The target is a gammaproteobacterial ribonuclease P protein component: MAGATAEAQGFPRTARLTQSRDFRAVFADARRHGDRHFTILVGHGCGETARLGLAVSKRAAPRSVDRSRLKRLIRERFRHHLTRLPVVDVVVMVRPIARQCDNPTLIRSLDKLWQRISGPCESS

The starting design is an 88-residue minibinder: NPPPGPGGMSPAELVPFMRAFIPEGERKKILEEAKKMSKDEIVKLVKKILEEYADKENQKKIVEVIVEDLKSYPSKEGILKVLALMAQ

Predicted structure:
């Protein structure tokens, strides 16, 4: 684990949705997961790992510092689950109430959602 | 669902994406103004508004997808349905 490449230690570019067609593919056939804080759209992936797109809009969090905090939490929890996630493309949307919530609450919310997307706990 | 076209989103499917960007207080105003416009004018209005609330480049790409789907509707009636559902 120590000494992994810089790509393996961070949020690699190959795990990010960057093209309009990637977002279109997710939106066209997404399965929805969500709770009161987040909506996660899950589309069919086409790469080697799960990929993440973020939709933390100015409507959901008008202040840049709040958007940065939310994005960081979402990315961190996504990375934590990445090896267990199927090869899917996901878009995370933030509901406005999330900006008012503390980090532990949001972490619990994201972890439950990521676990649902990974599928039943069959000790996969 | 009578769709706009292959791979396009229905009005109900577009609503969550529209609401992600457009504040609640602006939604009815946009609907009422759009009723007076042509399809092309509505698409331009919605594009401008969505881009105002997009934070970064990847959100602008999401806006592009929304706008392309709205353009694919055969008439403004489909777009007005999206706006009406969004404003509820």
């Amino acid at each position: 684990m120590a000494g992994a490449t810089a790509e393996a230690q961070g949020f690699p570019r190959t795990a990010r949705l960057t093209q309009s067609r990637d977002f279109r593919a997710v939106f066209a056939d997404a399965r929805r997961h969500g709770d009161r804080h987040f909506t996660i759209l899950v589309g069919h992936g086409c790469g080697e790992t799960a990929r993440l797109g973020l939709a933390v809009s100015k409507r959901a969090a008008p202040r840049s510092v709040d958007r940065s905090r939310l994005k960081r939490l979402i990315r961190e929890r996504f990375r934590h689950h990445l090896t267990r996630l199927p090869v899917v493309d996901v878009v995370v949307m933030v509901r406005p109430i999330a900006r008012q919530c503390d980090n532990p609450t949001l972490i619990r919310s994201l972890d439950k959602l990521w676990q649902r997307i990974s599928g039943p706990c069959e000790s996969s | 669902n009578p769709p706009p076209g292959p791979g396009g989103m229905s009005p109900a499917e577009l609503v969550p994406f529209m609401r992600a960007f457009i504040p609640e207080g602006e939604r009815k105003k946009i609907l009422e103004e759009a009723k007076k416009m042509s399809k092309d004018e509505i698409v331009k209005l919605v594009k401008k508004i969505l881009e105002e609330y997009a934070d970064k480049e990847n959100q602008k790409k999401i806006v592009e997808v929304i706008v392309e789907d709205l353009k694919s509707y055969p008439s403004k009636e489909g777009i007005l349905k999206v706006l009406a559902l969004m404003a509820q």

The site has a hydrophobic centre, formed by target Phe23, Phe27, Leu41 and Met93, beside accessible backbone running from Leu54 to Arg59. Basic target residues, including Arg24, Arg67 and Lys71, surround it. The binder engages this surface mainly through its first and fourth helices and the loop before the fourth.

All structures and outcomes here are computed rather than measured, so experiments could show different effects. Each trial starts from the running best, and its edits are carried forward only where stated.

## Trial 1: Asn58 to Gln, Ile62 to Phe

Binder Asn58 touches target Phe23 and hydrogen-bonds to the Leu54 backbone, while binder Ile62 rests against target Phe23 and Phe27. Gln and Phe in their places give a predicted worse binder. The variant cannot be placed reliably on the target. Both side chains grow, so crowding is plausible, but neither edit can be singled out.

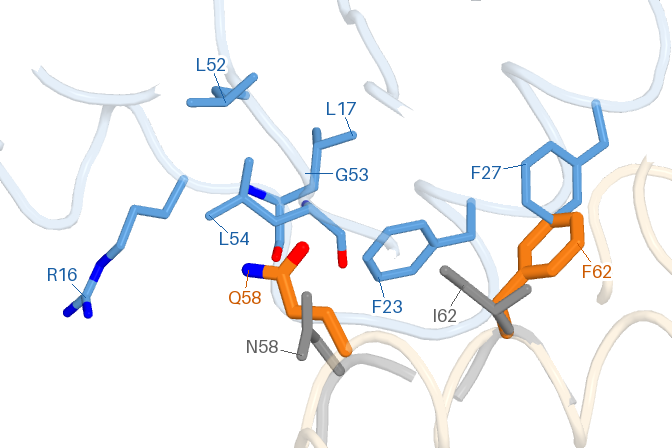
Asn58 to Gln and Ile62 to Phe overlaid on the earlier pose, with old side chains gray, new ones orange and target residues, including Phe23, Phe27 and Leu54, blue. Here and below, any dashes link polar atoms that lie close in one sampled model; a bond that most other predictions lack is treated as absent in the text.

## Trial 2: Phe17 to Leu

Binder Phe17, in the first helix, lies against target Phe27, Leu41 and Met93. Following its change to Leu, the binder is predicted to bind far more tightly, and the edit is carried forward. Leu17 retains the Phe27 and Met93 contacts. Elsewhere, binder Glu13 gains target Ala28 and binder Lys61 loses target Ser20. A smaller hydrophobic side chain may let the helix settle better onto the patch.

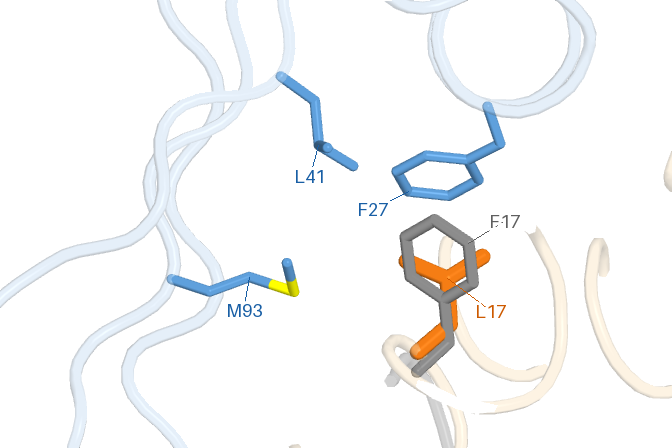
Phe17 to Leu beside target Phe27, Leu41 and Met93.

## Trial 3: Glu13 to Met, Val65 to Trp

Binder Glu13 touches target Ala28, and binder Val65 sits against target Ser20, Arg24 and Phe27. Predicted affinity for the Met13 and Trp65 variant falls sharply. No dependable binding arrangement emerges. Trp may be too large for the space Val fills against the target helix, although Met13 could also contribute.

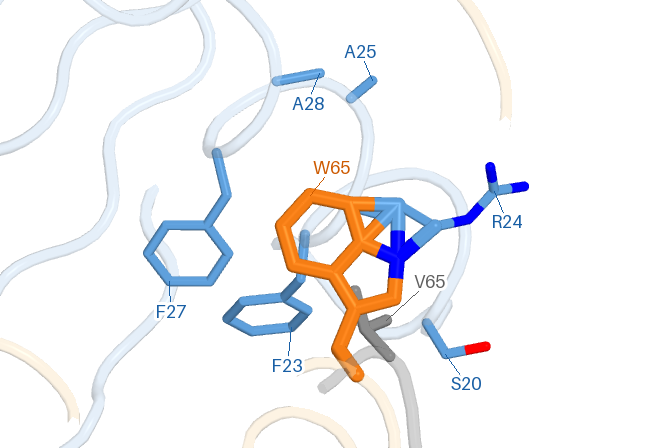
Val65 to Trp with target Ser20, Phe23, Arg24 and Phe27.

## Trial 4: Tyr53 to Ile, Asn58 to Val

Binder Tyr53 lies along target Lys58 and Arg59, sharing a backbone hydrogen bond with the lysine, and binder Asn58 bonds to the target Leu54 backbone. Against the running best, the Ile53 and Val58 variant is modelled to bind much more weakly. The binder docks differently, with Ile53 making no lasting contact and Val58 meeting target Leu41. Val cannot form a side-chain hydrogen bond, which may help explain the shift.

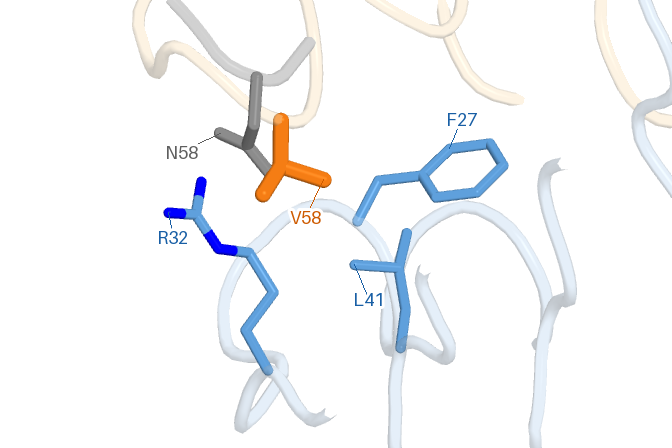
Asn58 to Val, with the old binder overlaid on the variant's pose, near target Phe27, Arg32 and Leu41.

## Trial 5: Arg27 to Glu, Tyr53 to Phe

Binder Arg27 holds a positive charge close to target Arg59, and binder Tyr53 contacts target Lys58 and Arg59. Checked in silico, the change to Glu and Phe looks like a large downgrade. Phe53 preserves the tyrosine's contacts, Glu27 finds no steady partner, and binder Ile22 gains a backbone hydrogen bond to target Arg59. These contacts do not explain the loss, which comes despite removal of an apparent repulsion.

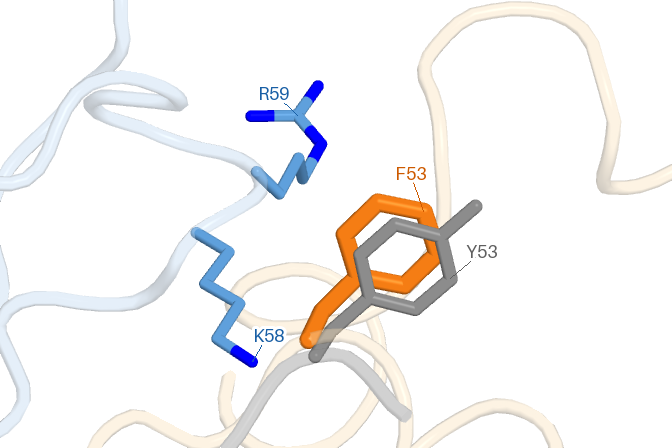
Tyr53 to Phe beside target Lys58 and Arg59.

## Trial 6: Gln59 to Asp, Lys61 to Leu

In the fourth helix, binder Gln59 touches target Ala55 and Val56 and bonds to the Val56 backbone, while binder Lys61 meets target Thr18, Gln19 and Phe23. Asp and Leu here give a predicted better binder, and both are carried forward. Asp59 keeps the hydrogen bond, and Leu61 adds target Ser20 to the lysine's contacts. Leu probably suits the Phe23 ring, and both edits make the binder more negative against a basic target.

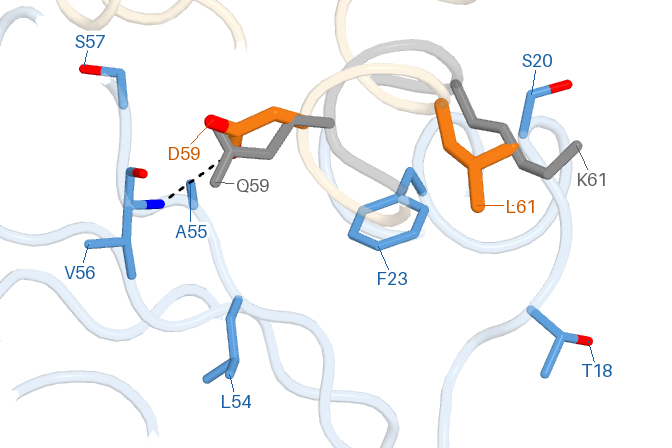
Gln59 to Asp and Lys61 to Leu with target Thr18, Ser20, Phe23 and Val56.

## Trial 7: Asp55 to Arg

Binder Asp55, in the loop before the fourth helix, forms salt bridges with target Arg67 and Lys71. With Arg in its place, the binder is expected to bind much less tightly. It adopts another pose, in which Arg55 has no persistent target contact. Reversing the charge probably turns attraction to this basic patch into repulsion.

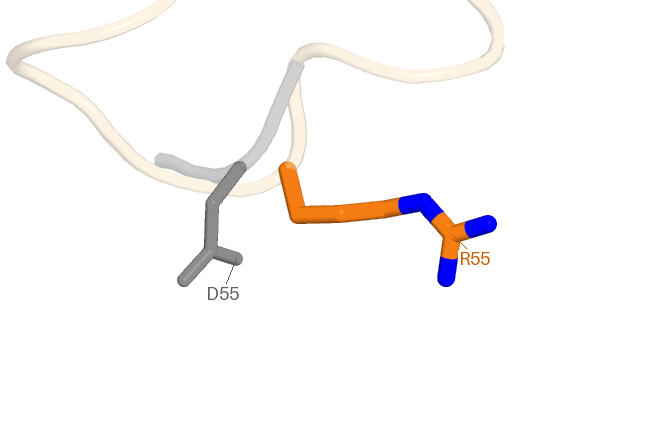
Asp55 to Arg, with the old binder overlaid on the variant's pose and no target residue near enough to draw.

## Trial 8: Arg19 to Trp, Asp69 to Tyr

Binder Arg19 bonds through its backbone to target Arg59. Binder Asp69, paired with target Arg24 in the starting design, has no stable contact in the running best. Computed affinity for the Trp19 and Tyr69 variant drops steeply. Its position on the target is uncertain, so the contacts cannot show which edit is responsible.

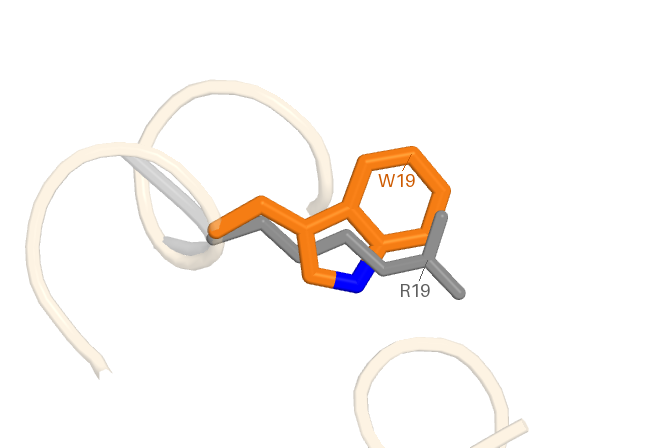
Arg19 to Trp overlaid on the earlier pose, with no target residue within drawing range.

## Trial 9: Phe21 to Tyr, Glu68 to Asp

Binder Phe21 rests on target Ser57, and binder Glu68 only grazes target Arg24. Compared with the running best, the Tyr21 and Asp68 variant is predicted to bind more weakly. Tyr21 still meets Ser57, and Asp68 forms a salt bridge with Arg24. The contacts offer no clear cause, and the added salt bridge is not enough to improve the design.

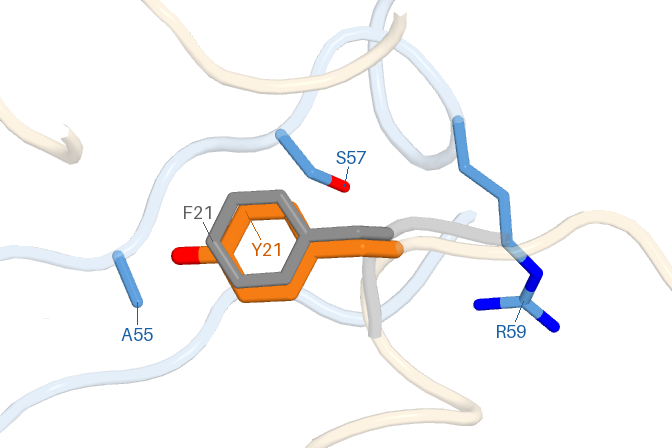
Phe21 to Tyr beside target Ala55, Ser57 and Arg59.

## Trial 10: Pro16 to Leu, Lys60 to Arg

Binder Pro16 brushes target Met93, while binder Lys60 has no regular target partner. In silico, substituting Leu and Arg looks like a wash. Leu16 reaches target Arg32, Leu41 and Met93, Arg60 stays unengaged, and binder Glu13 loses target Ala28. The gains and losses may offset each other, and the running best stands.

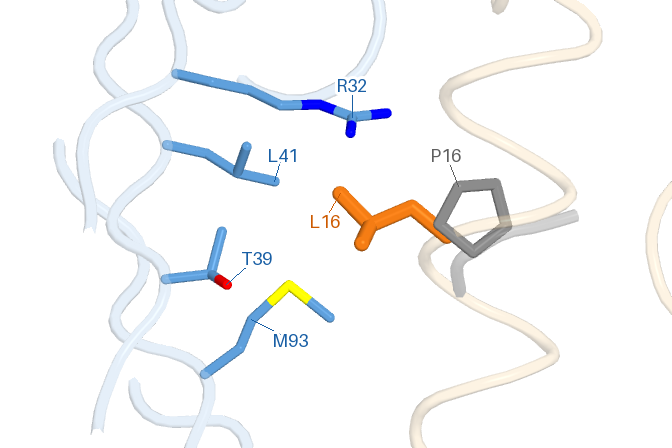
Pro16 to Leu among target Arg32, Thr39, Leu41 and Met93.

## Trial 11: Glu13 to Thr, Asn58 to Asp

Binder Glu13 contacts target Ala28, while binder Asn58 sits against target Phe23 and Leu54 and bonds to the Leu54 backbone. Thr and Asp yield a better binder in the predictions, and both are carried forward. Thr13 touches target Phe27 instead of Ala28, and Asp58 keeps the asparagine's contacts. The gain could come from covering Phe27, from adding negative charge with little change in shape, or from both.

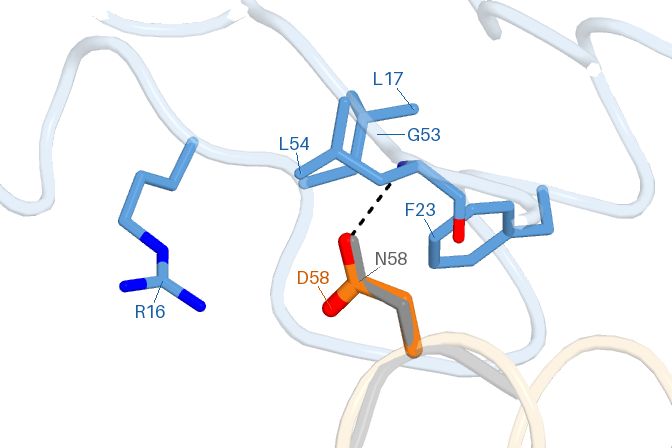
Asn58 to Asp with target Arg16, Phe23 and Leu54.

## Trial 12: Asp55 to Asn

Binder Asp55 pairs with target Arg67 and Lys71, and Asn offers a similar shape without the charge. Following this edit, the binder is predicted to bind less tightly. Asn55 touches and hydrogen-bonds to Arg67, but the salt bridges are gone. Together with the Arg variant, this suggests that the negative charge itself matters here.

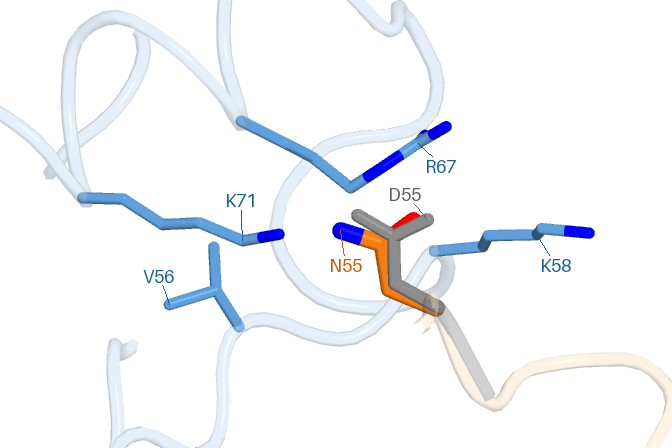
Asp55 to Asn near target Val56, Lys58, Arg67 and Lys71.

## Trial 13: Ala20 to Pro, Glu64 to Gln

Binder Ala20 bonds through its backbone to target Ser57, and binder Glu64 lies against target Ser20. Predicted affinity for the Pro20 and Gln64 variant goes down sharply. Pro20 keeps the bond, while Gln64 only skims Ser20. So small a change in contacts hardly explains the loss, though proline may strain the first helix and Gln removes a negative charge.

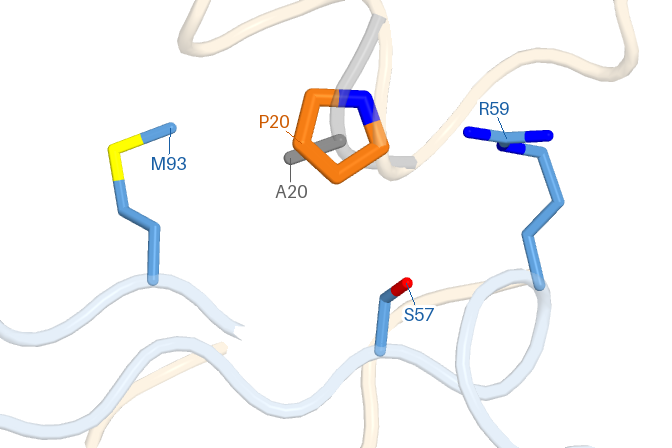
Ala20 to Pro beside target Ser57, Arg59 and Met93.

## Trial 14: Gly8 to Glu, Ala12 to Gln

Binder Gly8 lightly touches target Ala28, and the backbone of binder Ala12 bonds to target Arg32. The Glu8 and Gln12 variant and the running best are modelled to bind about equally, so neither edit is kept. The contacts are unchanged, suggesting that this edge accommodates longer side chains without making use of them.

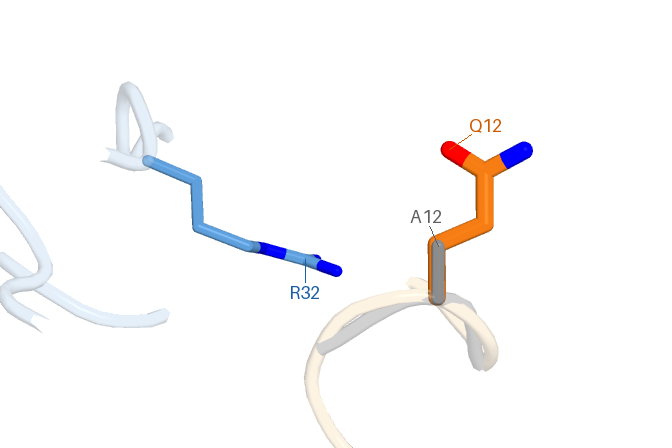
Ala12 to Gln beside target Arg32.

## Trial 15: Met9 to Gln, Pro23 to Leu

In the binder's loops, Met9 rests on target Phe27 and Pro23 on target Arg59. Evaluated computationally, the change to Gln and Leu looks like a downgrade. Gln9 keeps Phe27 and bonds to the backbone of target Arg24 and Ala28. However, Leu23 scarcely reaches Arg59, and binder Ala12 loses its bond to target Arg32. These losses may outweigh the new hydrogen bonds.

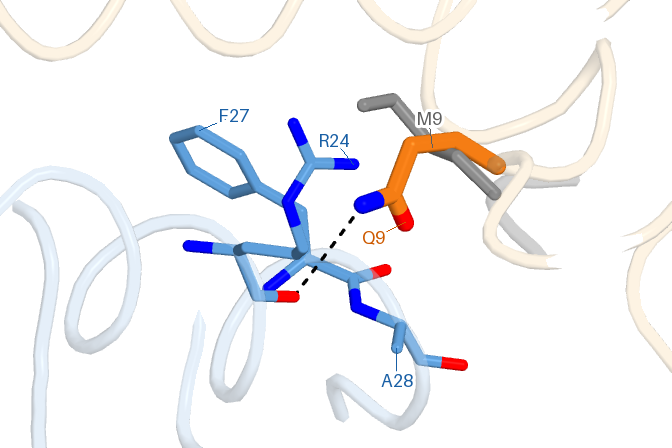
Met9 to Gln with target Arg24, Phe27 and Ala28.

## Trial 16: Ile62 to Tyr

Binder Ile62 sits centrally against target Phe23, Phe27 and Ala55. Tyr here makes a predicted far worse binder. It adds target Leu54 and Val91 and bonds to the Leu54 backbone. Meanwhile, binder Asp58 loses target Phe23 and its own Leu54 bond, and binder Asp59 loses its bond to target Val56. The ring probably displaces its neighbours, consistent with the earlier variant containing Phe62.

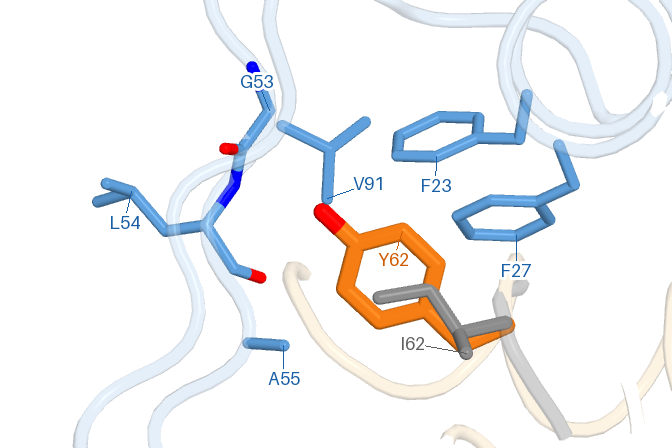
Ile62 to Tyr among target Phe23, Phe27, Leu54, Ala55 and Val91.

## Trial 17: Arg19 to Trp

Binder Arg19, whose backbone bonds to target Arg59, now changes alone. With Trp, the binder is expected to bind about as tightly as the running best, and the edit is not kept. The bond persists, as it needs no particular side chain. This points to Asp69 to Tyr, or the combination, as the likelier problem in trial 8, although the surrounding design has since changed.

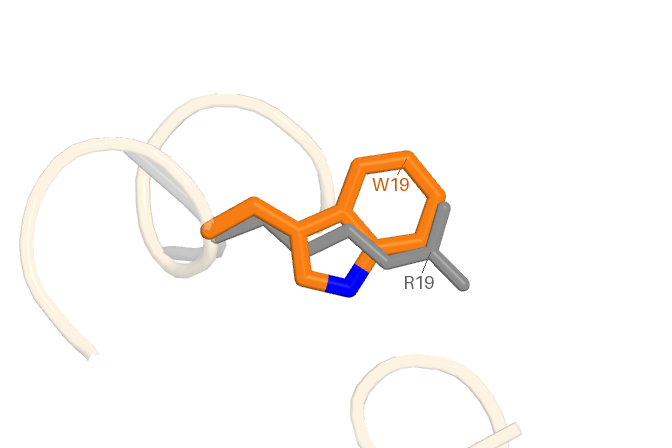
Arg19 to Trp, with no target residue close enough to show.

## Trial 18: Ala12 to Gly, Leu61 to Ala

Binder Ala12 makes a backbone bond to target Arg32, and binder Leu61 covers target Thr18, Gln19, Ser20 and Phe23. Predicted affinity for the Gly12 and Ala61 variant goes down. Gly12 keeps its bond, but Ala61 reaches only Phe23. Binder Asp58 trades its Phe23 contact and Leu54 bond for a salt bridge with target Lys71, binder Pro23 loses target Arg59, and binder Glu64 gains a bond to target Ser20. Leucine's bulk may keep the fourth helix seated, though glycine could also loosen the first.

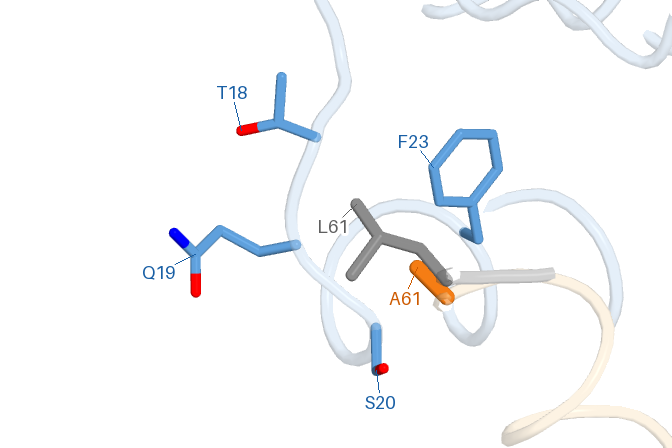
Leu61 to Ala with target Thr18, Gln19, Ser20 and Phe23.

## Overall best design

The overall best comes from trial 11: NPPPGPGGMSPATLVPLMRAFIPEGERKKILEEAKKMSKDEIVKLVKKILEEYADKEDDKLIVEVIVEDLKSYPSKEGILKVLALMAQ

It carries Glu13 to Thr, Phe17 to Leu, Asn58 to Asp, Gln59 to Asp and Lys61 to Leu. It is predicted to bind far better than the starting design, with a confidently modelled interface.

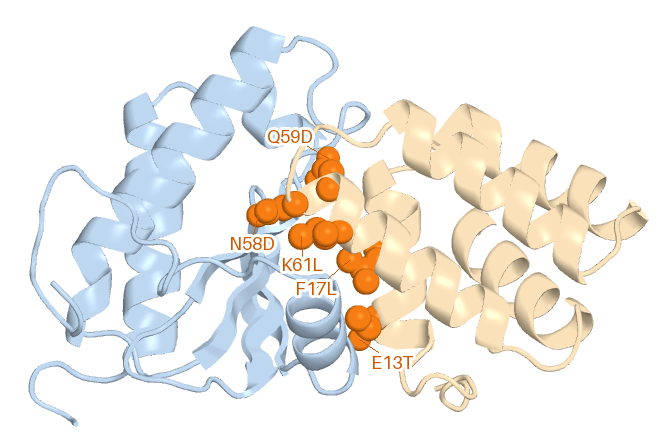
The final complex, with the target pale blue, the binder pale orange and side chains that differ from the start as orange spheres.

The predictions favor moderately sized aliphatic side chains over target Phe23, Phe27 and Met93: Leu at binder positions 17 and 61, Ile at 62 and Val at 65, flanked by Met9 and Thr13. Single edits support this at 17 and 62, while the other evidence comes from pairs.

Around that centre, they favor short acidic side chains. Binder Asp55 pairs with target Arg67 and Lys71, and binder Asp58 and Asp59 bond to the target backbone at Leu54 and Val56. Binder Glu57, never edited, pairs with target Arg16 and Arg75. Backbone hydrogen bonds from binder positions 12, 19, 20 and 53 line the rim, where 12 and 19 tolerate larger side chains.

The predictions disfavor aromatic bulk at binder position 62 and loss of negative charge at 55. Paired edits also caution against Trp at 65, Pro at 20, Ala at 61, Gln or Val at 58 and replacing Tyr53. New contacts bring no predicted benefit in the variants that give up established hydrogen bonds.